Shaping a minibinder against a carrier domain-containing protein

The target is a carrier domain-containing protein, and the sequence used here may represent just one of its domains: MSADPHADRILAEVAGMLAEIVGEELLIAAEITPDSGFDDDLALESIEFVALAGRLQERYGDRVDFIAFLADLEIEEIMAMTVGRLVEHIAACTRAEAVGGAGR

The site is a mostly helical surface, with hydrophobic side chains interspersed among polar and acidic ones. The binder is a 92-residue minibinder that starts from this sequence: SRRRKKIKKKLLKALEEKREEGIFSDEEYEDILYLVDKIDELAEKAGGSPAAEFLAELAYNIVEFMVENLYDFESIMETLEAFKKQLEKLVQ

Predicted structure:
């Protein structure tokens, strides 16, 4: 439904990470959408945020630093964070300009 | 709270292990400890605020991750300073 296939792919990847972190029983019962709140809907605890940081570093490498992202936010923004907000950040970090035709 | 103190203890143990391994100097260890203690003081002063408890616990869990994954001293200090600043706002 999104006009941005890159963001849609990232959403699917992040949703998969979250399913593994919080348990599939919870996530099978609920669809993760861009409006899903990490606190309000997923009940993520602080340690689960760190688990997500590890998964994001594993998947996206140095292009995404979730720890730096969180450290730059106001507490209200962290408490109200949605999956969509994270997906937008990752999309911005991973939408590198095409490297010139030289490759390597 | 008791949960925050438990998480703090886990971080301090990981930090001490890295000092014993020579990853952090004694001075670096003391500098990190100072900021960890300041965060604990601020969370205590916030008087049971769920936001302050979450923020302190998040800071400790993040920094423990950074210590175990051998992030450099400057990155750890910058992270601790950022969380300390957010906690200061909650007690003002």

At the start, the binder's third helix lies against target residues including S46, F49, V50, I67 and I78, while its fourth helix meets the target's A71, E74 and I75. All structures and changes in binding described here come from computation, not experiment. Each mutant is made from the current lead, which is initially the starting design.

What happens with N to Y at position 61, in the binder's third helix? This edit is expected to reduce affinity greatly. The binder's N61 hydrogen-bonds to target S46 and rests against target I47. The mutant cannot be placed reliably on the target, so it is only an inference that the large ring is a poor substitute for a small amide.

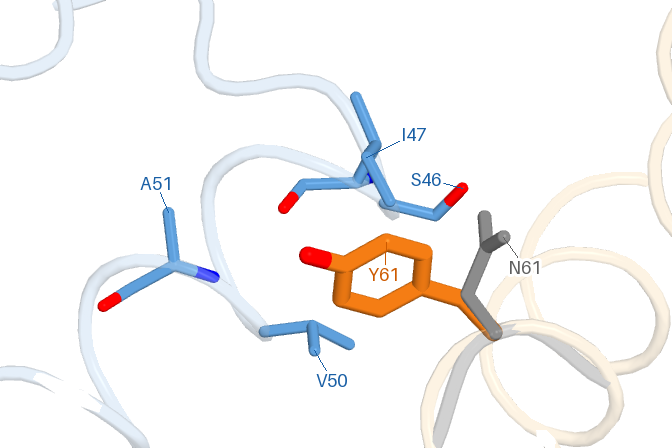
N to Y at binder position 61, overlaid on the earlier pose, with the old side chain in gray, the new one in orange and target S46, I47, V50 and A51 in blue. In every panel, a dashed line is a polar contact in that particular model; the description keeps to bonds found in a majority of the models.

What if N to Y at position 61 is paired with Q to K at position 86, in the fourth helix? The double mutant underperforms badly in silico. Binder Y61 touches target S46, I47 and V50, but the hydrogen bond to the serine is gone. Binder Q86 lies against target E74 and bonds to the backbone of I75, whereas the lysine bonds to the target backbone at A71 and L73 and touches A71 and I78. Since the tyrosine is damaging alone, this pair says little about the lysine.

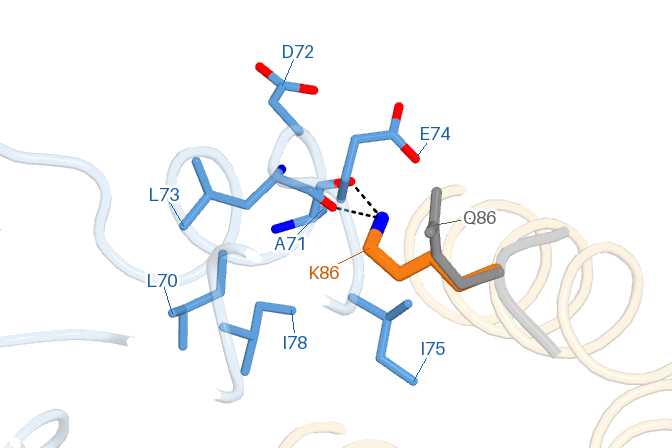
Q to K at binder position 86, beside target residues L70 through I75 and I78.

How does L to I at position 55, in the third helix, fare? Predicted affinity is essentially unchanged, and the edit is not kept. Both side chains rest on target I75, which suggests that this hydrophobic contact tolerates a shift in branching.

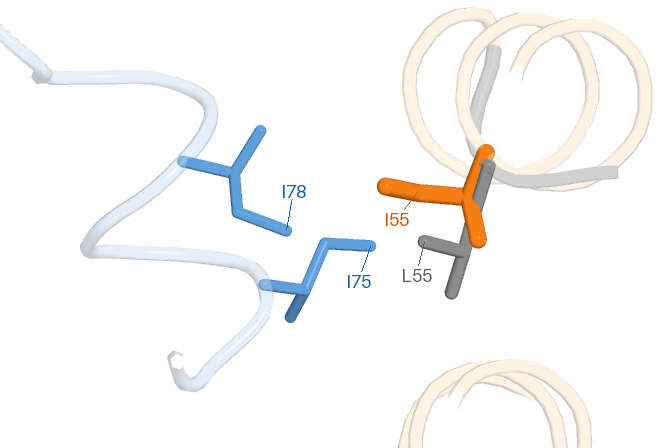
L to I at binder position 55, with target I75 and I78.

What does F to Y at position 65, farther along that helix, do? The mutant performs about as well as the current lead in silico and is set aside. Either ring covers target V50, G54 and I67, where the glycine's lack of a side chain plausibly leaves room for an aromatic group. The added hydroxyl finds no hydrogen-bond partner on the target, and binder Q86 loses its bond to the target backbone without evident cost.

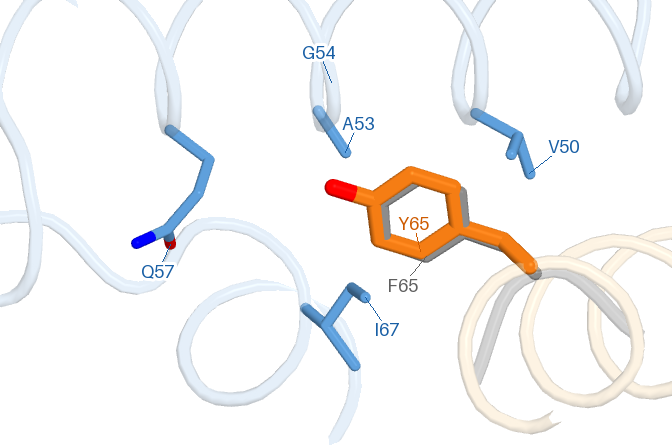
F to Y at binder position 65, with target V50, A53, G54, Q57 and I67.

What comes of N to Q at position 61? A large loss of affinity is predicted. Like asparagine, glutamine hydrogen-bonds to target S46, and it also reaches the target's V50 and the backbone of I47. However, binder F54 and L58 both lose touch with target F49, and binder Q86 loses its bond to target I75. The extra methylene may shift the helix, so that local gains come at the expense of the wider fit.

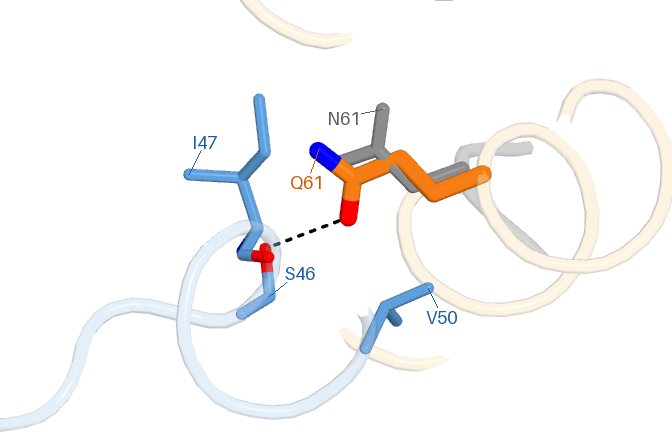
N to Q at binder position 61, with target S46, I47 and V50.

And what about N to V at position 61? This mutant also falls far behind in silico. It has no dependable modelled placement, but valine's side chain cannot make the hydrogen bond to target S46. Taken together, tyrosine, glutamine and valine suggest that this position needs both the short reach and the polarity of asparagine.

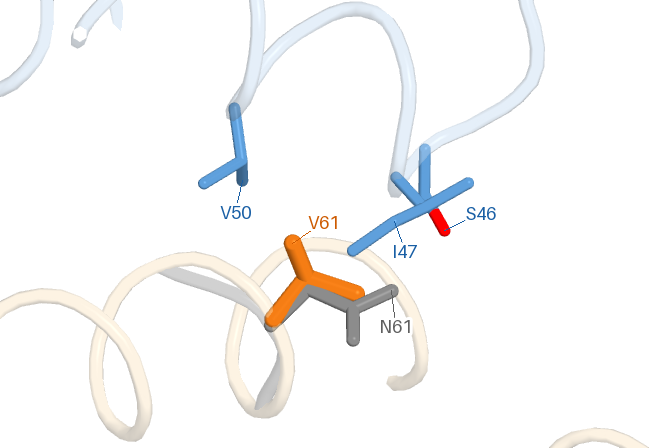
N to V at binder position 61, overlaid on the earlier pose beside target S46, I47 and V50.

How does the binder respond to F to M at position 83, in the fourth helix? The edit is expected to reduce affinity. The phenylalanine sits against target A71, which methionine only grazes. Binder A82 also loses that alanine, and binder L58 loses target F49. A broad, rigid ring probably supports this patch better than a flexible chain does.

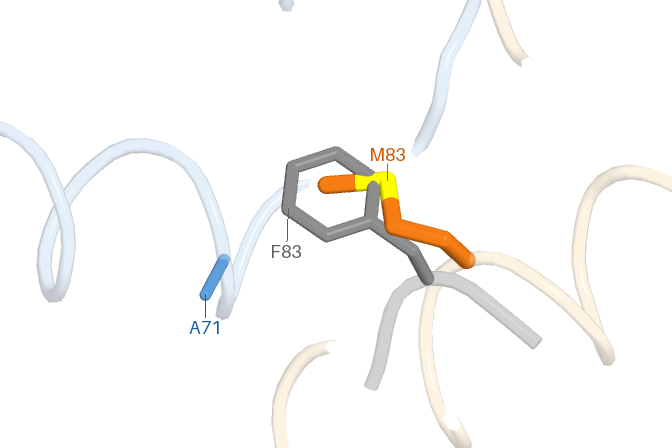
F to M at binder position 83, with target A71.

What is the effect of Q to E at position 86? Computed affinity drops sharply. No reliable pose emerges, but glutamate cannot donate a hydrogen bond as glutamine can, and it puts a negative charge where the glutamine meets target E74. Repulsion between the acids is a plausible cause.

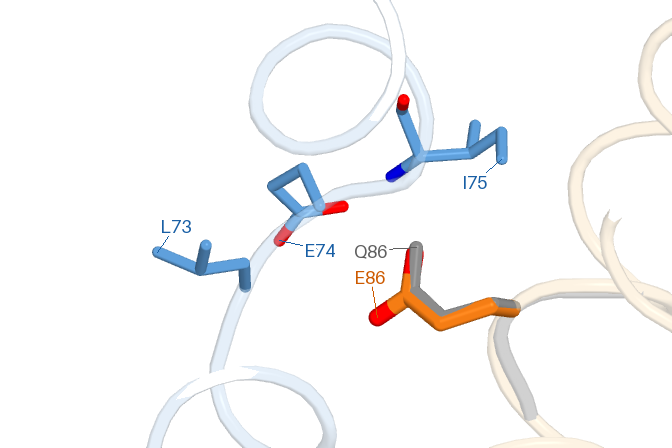
Q to E at binder position 86, overlaid on the earlier pose beside target L73, E74 and I75.

What follows from L to Y at position 58 together with A to G at position 82, in the third and fourth helices? The pair strongly underperforms in silico. Tyrosine keeps the leucine's contacts with target S46, F49 and I78 and adds a hydrogen bond to the target backbone at L70. Glycine gives up the alanine's contact with target A71, and neighboring contacts rearrange. Crowding by the ring or loosening of the helix by glycine could be responsible, but the two cannot be separated here.

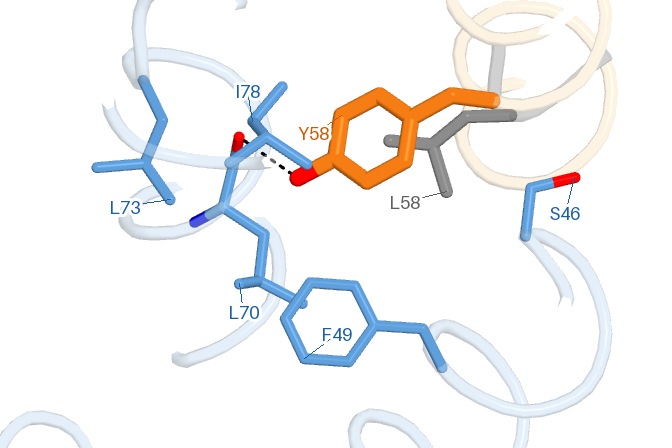
L to Y at binder position 58, with target S46, F49, L70, L73 and I78.

How about L to V at position 58 with L to V at position 90, near the end of the fourth helix? These edits are expected to reduce affinity substantially, so the starting design remains the current lead. Binder L58 nestles among target S46, F49 and I78, while binder L90 only brushes target I75. The mutant's pose is uncertain. Valine is shorter than leucine and less suited to helices, which could matter at either position.

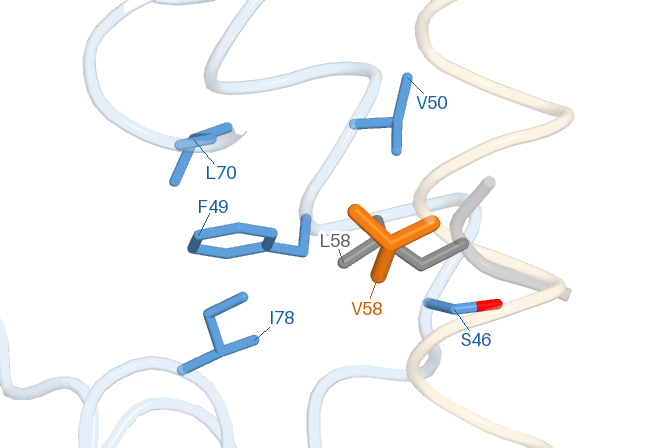
L to V at binder position 58, with target S46, F49, V50, L70 and I78.

What happens with E to H at position 78 and T to V at position 79, both in the fourth helix? This mutant outperforms the starting design in silico and becomes the current lead. Binder E78 has no lasting contact with the target, whereas the histidine just reaches target D72. Binder T79 lightly touches target I67, and the valine skims both that residue and target A71. Removing a negative charge near an aspartate may help, as may placing a nonpolar group beside a hydrophobic patch, but neither edit is tested alone.

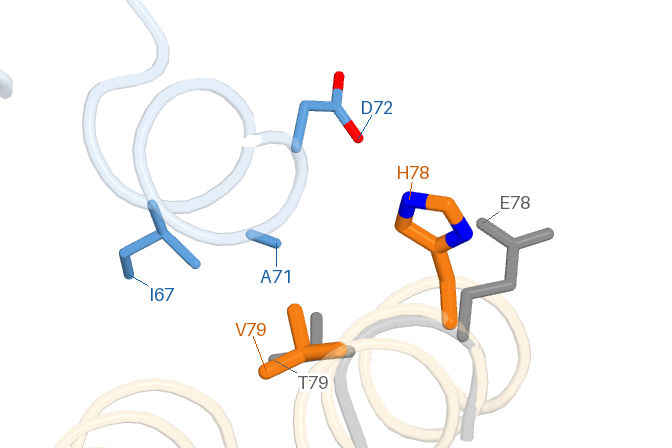
E to H at binder position 78 and T to V at position 79, with target I67, A71 and D72.

On this background, what does Q to K at position 86 do? It is expected to enhance affinity and is carried forward. In the current lead, the glutamine hydrogen-bonds to target E74 and the backbone of I75. Lysine instead bonds to the target backbone at A71 and L73 and lies against A71 and I78. Its long chain and positive tip seem well suited to backbone carbonyls where a target helix gives way to a loop, a reading that also fits the poor result with glutamate. The earlier double mutant containing this lysine probably suffered from its tyrosine at position 61.

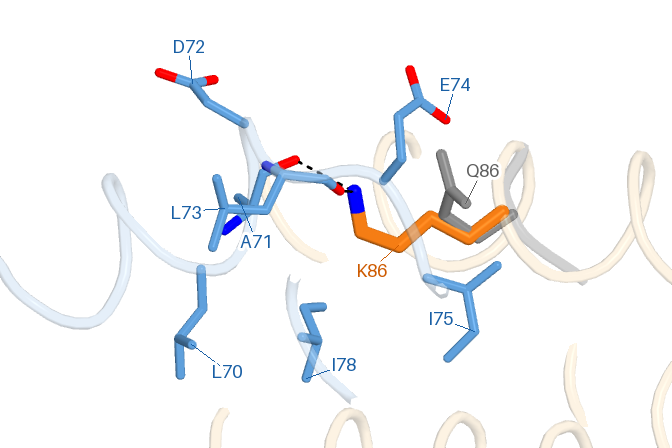
Q to K at binder position 86, among target residues including A71, L73, E74, I75 and I78.

What comes of A to Y at position 51, in the third helix? The mutant is level with the current lead in silico, and alanine stays. Alanine makes no stable contact with the target, while tyrosine reaches target I75 and M79, and binder L90 also settles against that isoleucine. The contacts do not explain why this added packing brings no gain.

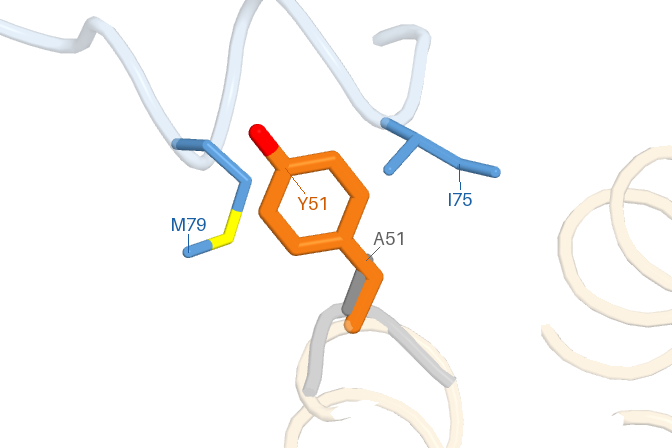
A to Y at binder position 51, with target I75 and M79.

How does E to D at position 57, in the same helix, fare? It is expected to leave affinity about where it is, and it is not adopted. Both acids make only glancing contact with target S46, so their length probably matters little. Binder K86 loses touch with target I78 without a clear penalty.

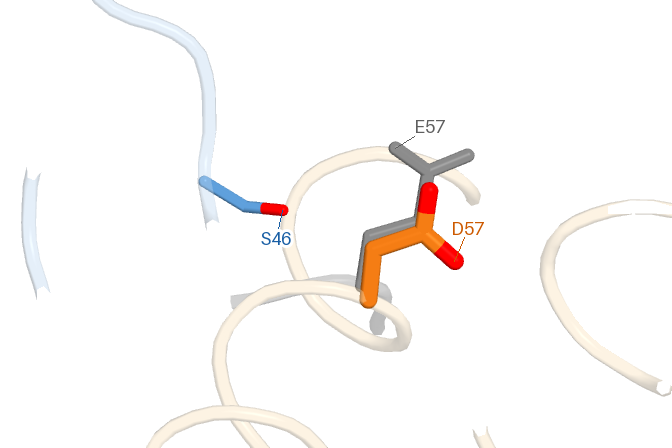
E to D at binder position 57, with target S46.

What is the effect of I to A at position 62, also in the third helix? The mutant outperforms the current lead in silico and takes its place. Alanine still meets target I67, as isoleucine does. Elsewhere, binder F54 gains target I78, binder N61 gains target V50, and binder H78 forms a hydrogen bond to target D72, although binder L58 loses target F49. The smaller side chain may let the two proteins settle closer together.

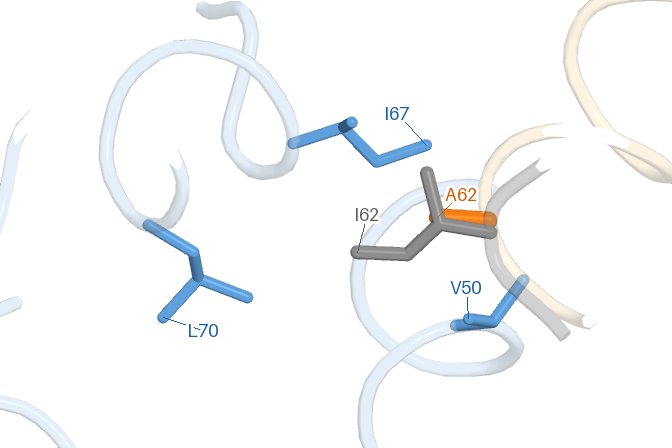
I to A at binder position 62, with target V50, I67 and L70.

What happens with F to Y at position 54, earlier in that helix? The edit is expected to reduce affinity and is left out. The phenylalanine lies against target S46, F49, I78 and M79, but tyrosine retains only S46 and M79. Its hydroxyl may be hard to accommodate in this largely hydrophobic pocket, displacing the ring.

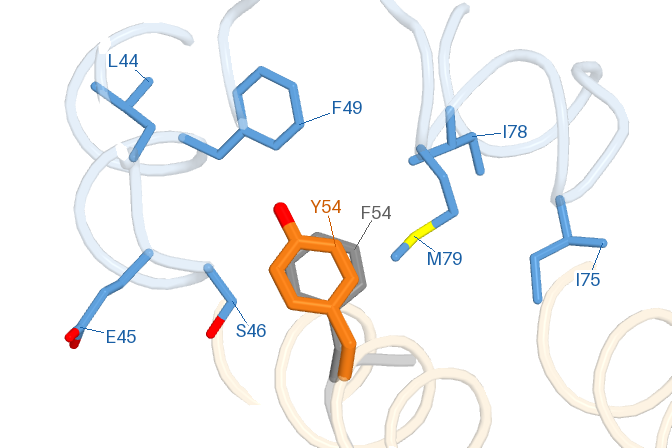
F to Y at binder position 54, among target residues including S46, F49, I78 and M79.

The best design overall combines I to A at position 62, E to H at position 78, T to V at position 79 and Q to K at position 86. It far outperforms the starting design in silico, and its interface is modelled with confidence. Its sequence is: SRRRKKIKKKLLKALEEKREEGIFSDEEYEDILYLVDKIDELAEKAGGSPAAEFLAELAYNAVEFMVENLYDFESIMHVLEAFKKKLEKLVQ

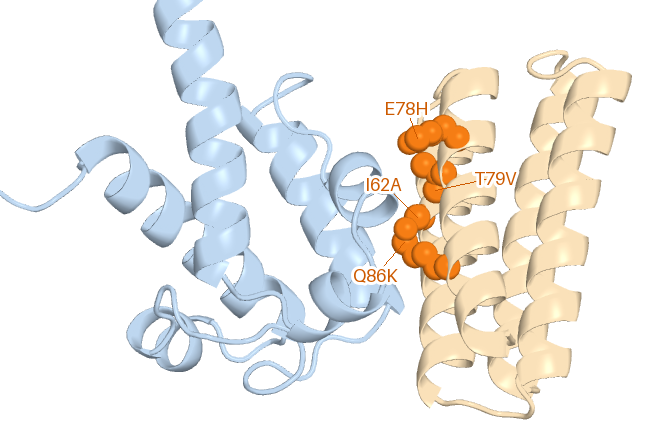
The whole final complex, with the target in pale blue, the binder in pale orange and the side chains that differ from the start as orange spheres.

For this target, the predictions favor a third helix with a closely fitted hydrophobic face. That means phenylalanine at binder position 54 against target F49, I78 and M79, leucine or isoleucine at 55, a small alanine at 62 facing target I67, and phenylalanine or tyrosine at 65 over target G54. Within this face, binder N61 supplies a short polar link to target S46 and tolerates none of the replacements tried. Leucine is the prudent choice at binder position 58, though it is only ever changed alongside another residue.

On the fourth helix, the predictions favor binder F83 against target A71, binder K86 reaching the target backbone at A71 and L73, and the binder's H78 and V79 as a pair facing target D72 and I67. The final model also has salt bridges from binder R3 to target E45 and from binder K89 to target E74, and a hydrogen bond from binder Y71 to target Q57, none of them probed by an edit. The binder choices to avoid, by these predictions, are a longer or nonpolar side chain at 61, tyrosine at 54, methionine at 83 and a negative charge at 86.